The binder covered a largely hydrophobic surface of the polyhydroxyalkanoic acid system protein from Novosphingobium, where a methionine-rich loop lies beside helices and short stretches of strand. All structures were computed, and every statement about binding is a prediction that rests on scoring a modeled interface, with nothing measured.

Target sequence: MDIAIPHSLGRVEAKRRIEVGLPKLAAHIPGGGSLASEWAGDYVLNMTITALGSRIPVSLTIEEDRLSGSLEVPALMRMMQGQVAEFVKLSAGKMLDKP

Starting minibinder, 73 residues: FDYLAFFASPRMRRRYRRYFRENPEDYAEMLARVRREFGPGIAEGDIDAAIARVYARLGEFFARLFGPPFLWQ

Structure prediction before any mutation:
Amino acid sequence: MDIAIPHSLGRVEAKRRIEVGLPKLAAHIPGGGSLASEWAGDYVLNMTITALGSRIPVSLTIEEDRLSGSLEVPALMRMMQGQVAEFVKLSAGKMLDKP
Amino acid sequence: FDYLAFFASPRMRRRYRRYFRENPEDYAEMLARVRREFGPGIAEGDIDAAIARVYARLGEFFARLFGPPFLWQ
């Protein structure tokens, strides 16, 4: 499913804030979960969130006026897909709000 | 919040039973998870309770990660 979070930072500053926020997000993942991430390009971030043995692949593209991306919700979680998407948007928005 | 009571409720049981009836591939994956977590010999009468426990763990995980719980639509 697709997500988009608008911002007015420009892509360089948005990337900097995301780089600062990723280790903090990883440290707050509850026991039974994890976060792995890798830059697939200068402004394309691939992540995998693991929740209780289930993987949620997330791909984010940092653009000048928005953060856009997609996530693949595993079959186990598809009944709660809307809640997962909203949580990803809230987390990304919090990272972009922190200088 | 009592995630197990919430997901074990008759309302939620009817909702995920309807979902899995309409989505048999997702049900097969849930059954595989249930058998892996609770044993391959789990009785048919225990499967609904096991599904509720799986969803309760996910609800607790997301509440810890993202804040207060959001109920299913």

Each design was made from the running best, initially the starting sequence, and compared with it. Edits always refer to the binder.

## Design 1: D26E/L71Q

Binder D26, in helix 3, lay against target A75 and formed a salt bridge with target R78, while binder loop residue L71 grazed target Q83. Together, D26E/L71Q was predicted to weaken binding. No reliable pose emerged. The longer glutamate may have misaligned the salt bridge, but the two effects could not be separated.

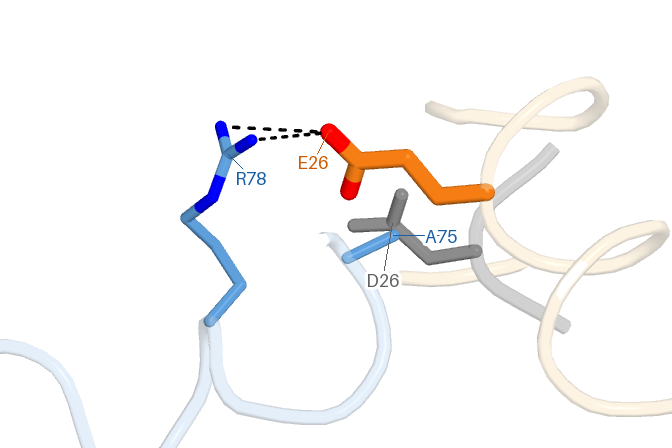
D26E beside target A75 and R78, with the old side chain gray, the new one orange and target residues blue. In every panel, a dashed line is a polar contact in that particular model; some don't hold up in repeat predictions, and the text doesn't count them.

## Design 2: R57M

R57M replaced a helix 4 arginine that only brushed target L52. The calculation disfavored it. The binder could not be placed with confidence, and so marginal an original contact does not explain why.

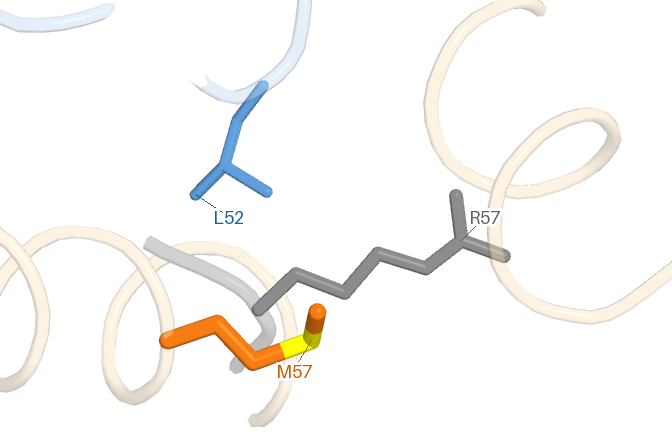
R57M near target L52.

## Design 3: F62D

Binder F62, in helix 4, nestled among target I56, M77 and F87. With aspartate in its place, the design was inferior by the score. The model gave no dependable complex, probably because burying a charge among nonpolar side chains is costly.

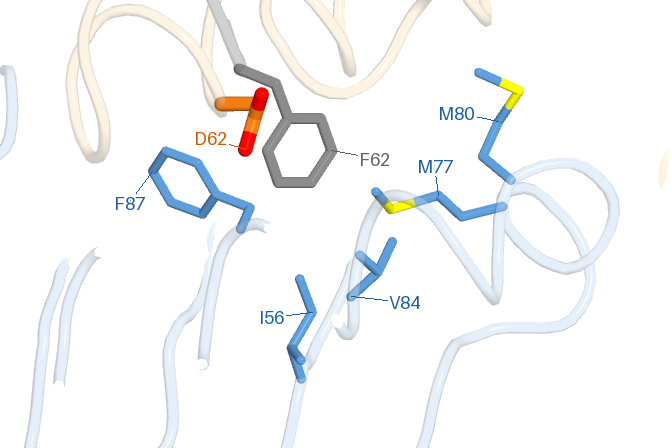
F62D with target I56, M77, M80, V84 and F87.

## Design 4: F62N

F62N put a neutral amide where the same ring had met target I56, M77 and F87. Binding was predicted to weaken, and the pose was uncertain. Charge alone therefore seemed not to be the problem, since any small polar residue would leave this hydrophobic site poorly filled.

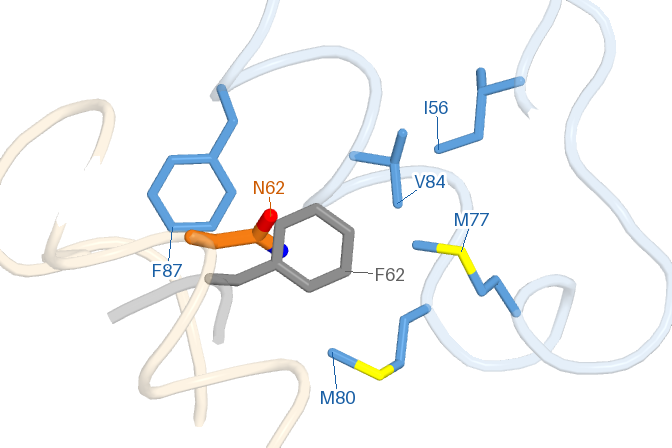
F62N with target I56, M77, M80, V84 and F87.

## Design 5: Y55F

Y55F removed the hydroxyl from a helix 4 tyrosine resting on target M80. The edit was disfavored by the calculation and yielded no trustworthy pose. The hydroxyl may have had a polar role, although the contact with methionine did not reveal one.

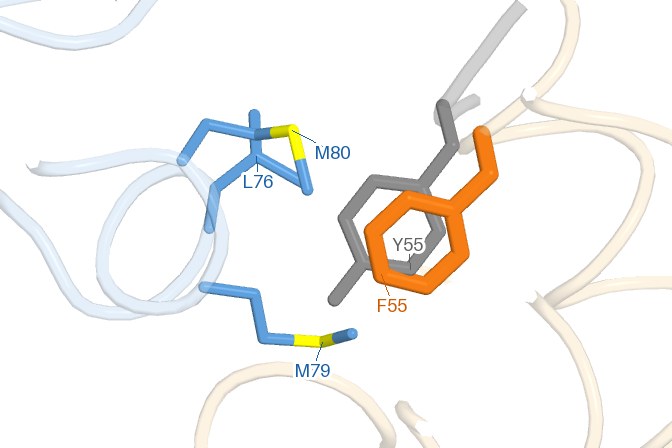
Y55F near target L76, M79 and M80.

## Design 6: F61P/W72L

Binder F61, in helix 4, spanned target I29, P30, G33, A51 and L52, and binder loop residue W72 leaned on target M80. By the score, F61P/W72L was inferior. No convincing arrangement was found. Proline removes a broad aromatic surface and tends to break helices, making it a plausible cause, but losing the tryptophan could also have mattered.

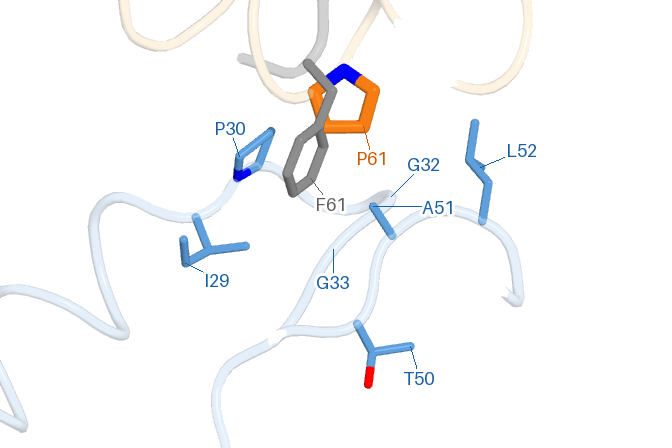
F61P with target I29, P30, G33, A51 and L52.

## Design 7: F62Y

F62Y added a hydroxyl to the ring seated against target I56, M77 and F87. This was predicted to weaken binding, and the binder's placement was unresolved. Taken with aspartate and asparagine, the result suggested that this site tolerates polar groups poorly even when the ring is kept.

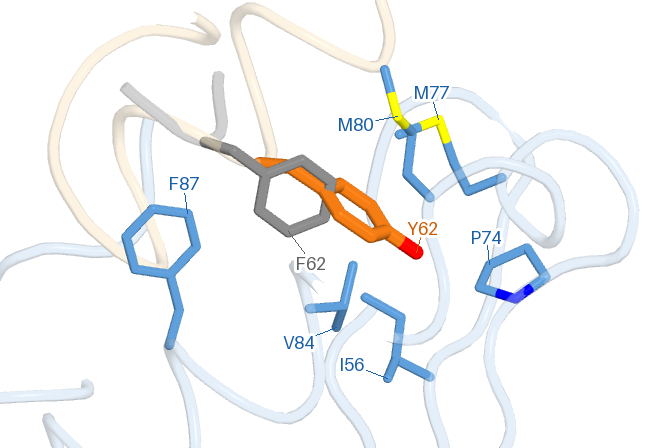
F62Y among target I56, P74, M77, M80, V84 and F87.

## Design 8: R33V

Binder R33, in helix 3, hydrogen-bonded to the backbone of target L52 and lay against target L76. Substituting valine left predicted binding about the same, and the edit was not kept. Valine touched both residues in a shifted pose. Binder F1 and Y3 reached target F87, and binder F6 reached target Q83, while packing on target A75 and R78 was lost. These changes may have offset one another.

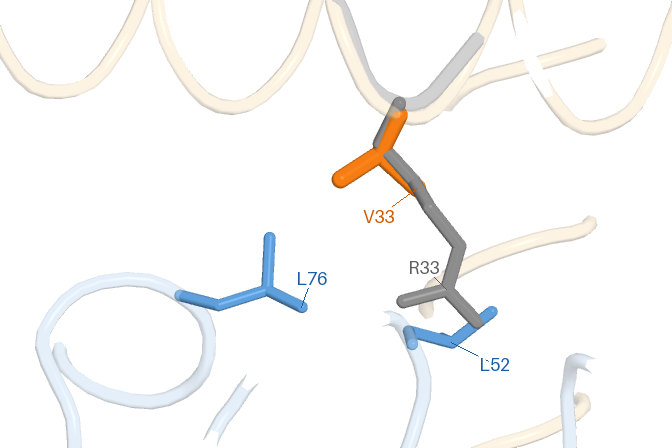
R33V near target L52 and L76, with the old binder laid onto the new pose.

## Design 9: M12F

M12F enlarged a helix 2 residue that scarcely reached target M79. The calculation showed no clear preference, so the starting sequence remained the running best. The new ring settled on target M79 and binder F70 met target Q83, but these added contacts apparently contributed little.

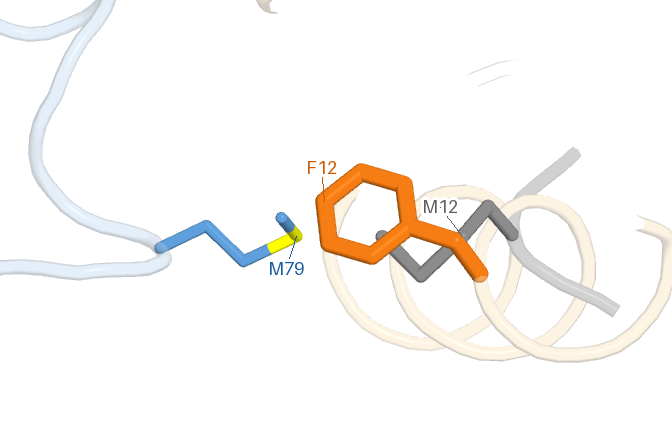
M12F beside target M79.

## Design 10: E29V

Binder E29, in helix 3, rested on target A75. E29V was predicted to strengthen binding greatly and became the running best. Valine covered both target A75 and L76, although binder Y19 lost contact with target R78. A compact hydrophobic side chain probably suited this nonpolar patch better than a carboxylate, which prefers to stay hydrated.

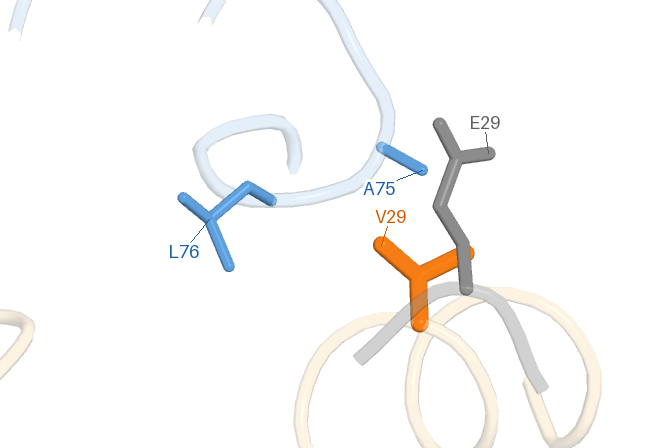
E29V with target A75 and L76.

## Design 11: L65V

L65V shortened a helix 4 residue that had contacted target L25, I29 and P30. The design was roughly level by the score and was set aside. Of those partners, valine retained only I29, while binder Y19 regained target R78. The full reach of leucine seemed dispensable.

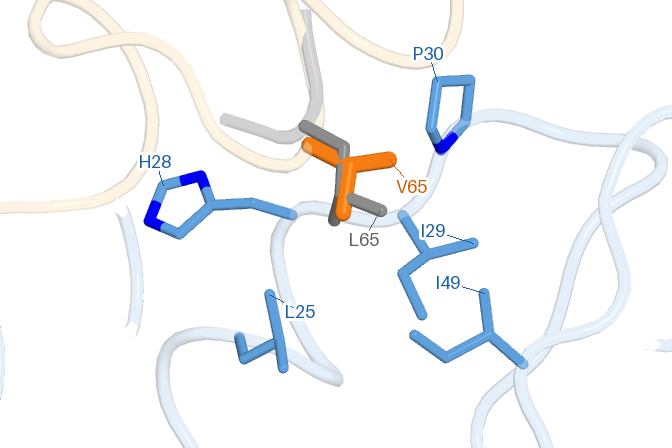
L65V near target L25, H28, I29, P30 and I49.

## Design 12: F66H

Binder F66, in the loop after helix 4, lay against target F87, V88 and S91, and its backbone hydrogen-bonded to target K94. The calculation favored F66H, which joined E29V in the running best. Histidine contacted target F87, L90, S91 and K94, hydrogen-bonding to the last two, and binder L65 also reached target F87. A polar side chain likely made better use of the serine and lysine at this edge of the site.

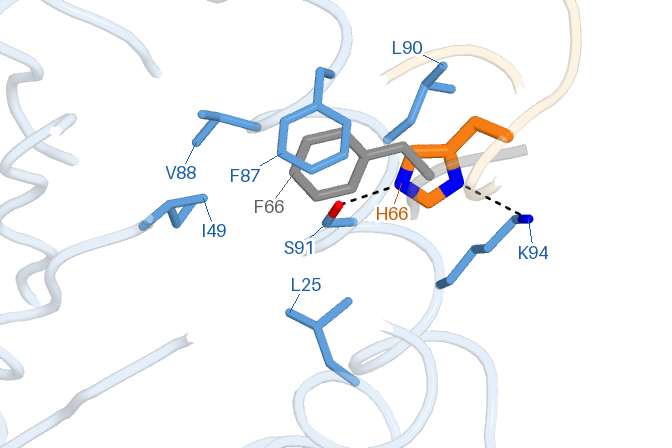
F66H with target F87, V88, L90, S91 and K94.

## Design 13: L65V/H66E

Binder L65 now touched target H28, I29, P30 and F87, while binder H66 held its hydrogen bonds to target S91 and K94. L65V/H66E was superior by the score, and both edits were carried forward. Valine kept target I29, P30 and F87, and glutamate engaged target K94 through a salt bridge and a backbone hydrogen bond. Charge pairing was a plausible reason, since L65V alone had made little difference, but that comparison had a different neighbor at position 66.

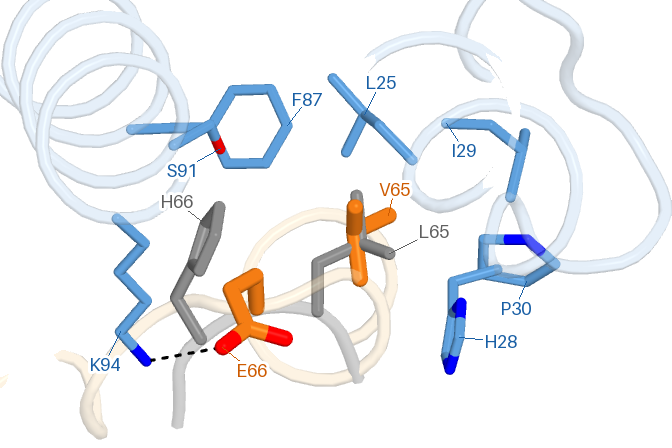
L65V/H66E with target H28, I29, P30, F87, S91 and K94.

## Design 14: P68L

P68L changed a loop proline that had no persistent contact with the target. Predicted binding was essentially unchanged, and proline stayed. Leucine only skimmed target K94, probably burying too little surface to matter.

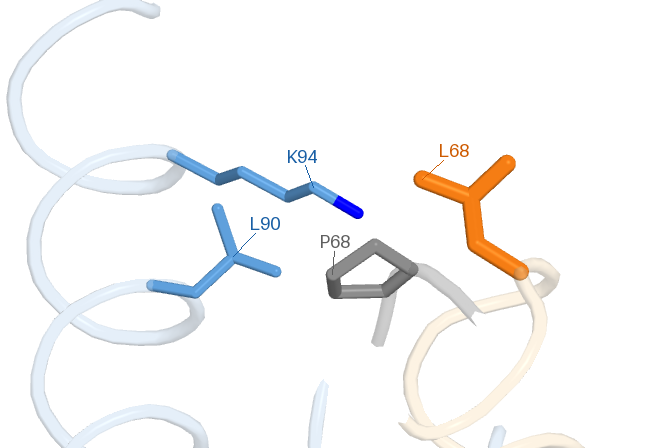
P68L near target L90 and K94.

## Design 15: R33L

R33L replaced the arginine that lay across target L52 and L76 and hydrogen-bonded to the backbone of the former. The calculation strongly disfavored it. Leucine kept only target L76, and the pose moved. Binder Y55 gained a hydrogen bond to that residue's backbone, and binder L58 and F61 reached target A51 and I49, respectively. However, binder Y19 left target M79, binder V29 left target A75, and the salt bridge to target R78 broke. Because valine had been tolerated in the starting sequence, the cost may have come from this particular rearrangement more than from the missing hydrogen bond alone.

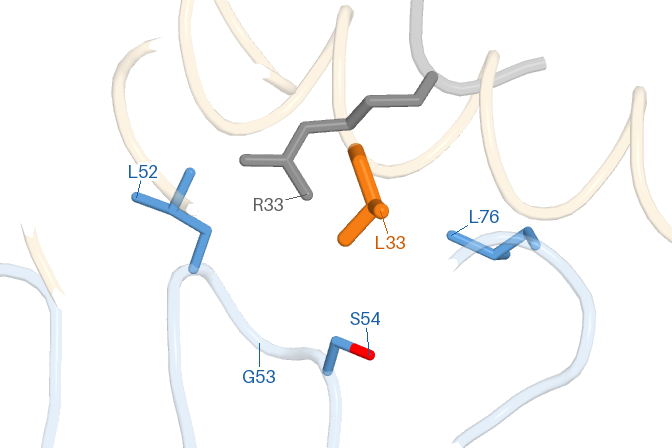
R33L with target L52, G53, S54 and L76.

## Design 16: Y16V

Binder Y16, in helix 2, pressed against target M79. Y16V was predicted to weaken binding sharply, and no well-defined pose remained. Valine was probably too short to replace the ring against methionine, and its branching may also have unsettled the helix.

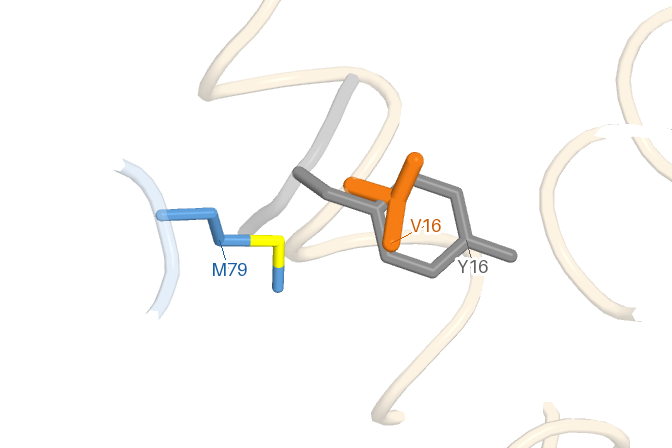
Y16V beside target M79.

## Design 17: E66F/W72L

Binder E66 paired with target K94, and binder W72 now rested on target Q83. E66F/W72L was far inferior by the score. Phenylalanine contacted target L25, I49, F87, V88 and S91 but gave up the bonds to the lysine, and leucine found no lasting partner. Binder V65 lost target P30 and F87, while binder Y19 and F61 gained target R78 and I49, respectively. The extra packing apparently did not repay the losses, though neither edit could be blamed alone.

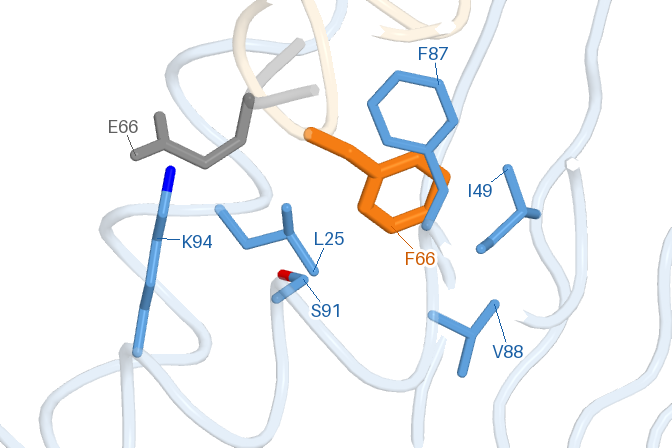
E66F with target L25, I49, F87, V88, S91 and K94.

## The overall best and what the target wants

Design 13, carrying E29V/L65V/F66E relative to the start, was the overall best. It was predicted to bind far more strongly than the starting sequence, with a confidently modeled interface.

Final sequence: FDYLAFFASPRMRRRYRRYFRENPEDYAVMLARVRREFGPGIAEGDIDAAIARVYARLGEFFARVEGPPFLWQ

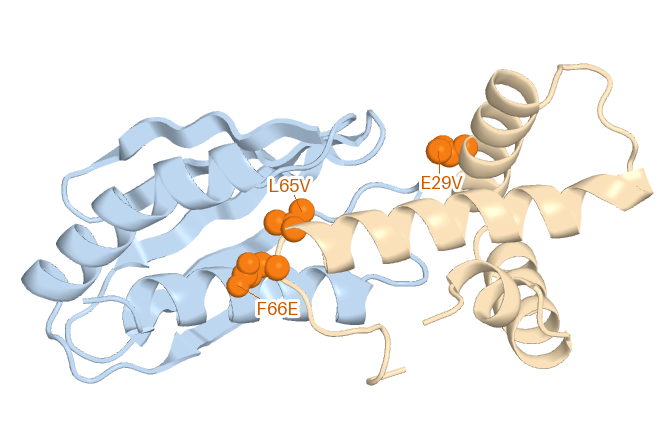
The final complex, with the target pale blue, the binder pale orange and side chains that differ from the start as orange spheres.

The predictions favored a hydrophobic center built on binder helix 4, with F62 against target I56, M77, V84 and F87. Beside it, binder F61 covered target I29, P30, G33 and A51, and binder L58 met target L52 and M77. Along the target's methionine-rich loop, they favored tyrosines at binder positions 16 and 55 and a small nonpolar residue at 29, the clearest gain from a single edit. Binder position 65 accepted leucine or valine.

At the margins, the calculation preferred polar side chains with specific partners: binder D26 with target R78, binder R33 with the backbone of target L52, and histidine or, alongside V65, glutamate at binder position 66 with target K94. The predictions argued against polar groups at binder position 62, valine at 16, leucine at 33, phenylalanine at 55 and methionine at 57, and offered no reward for extra hydrophobic bulk at 12 or 68.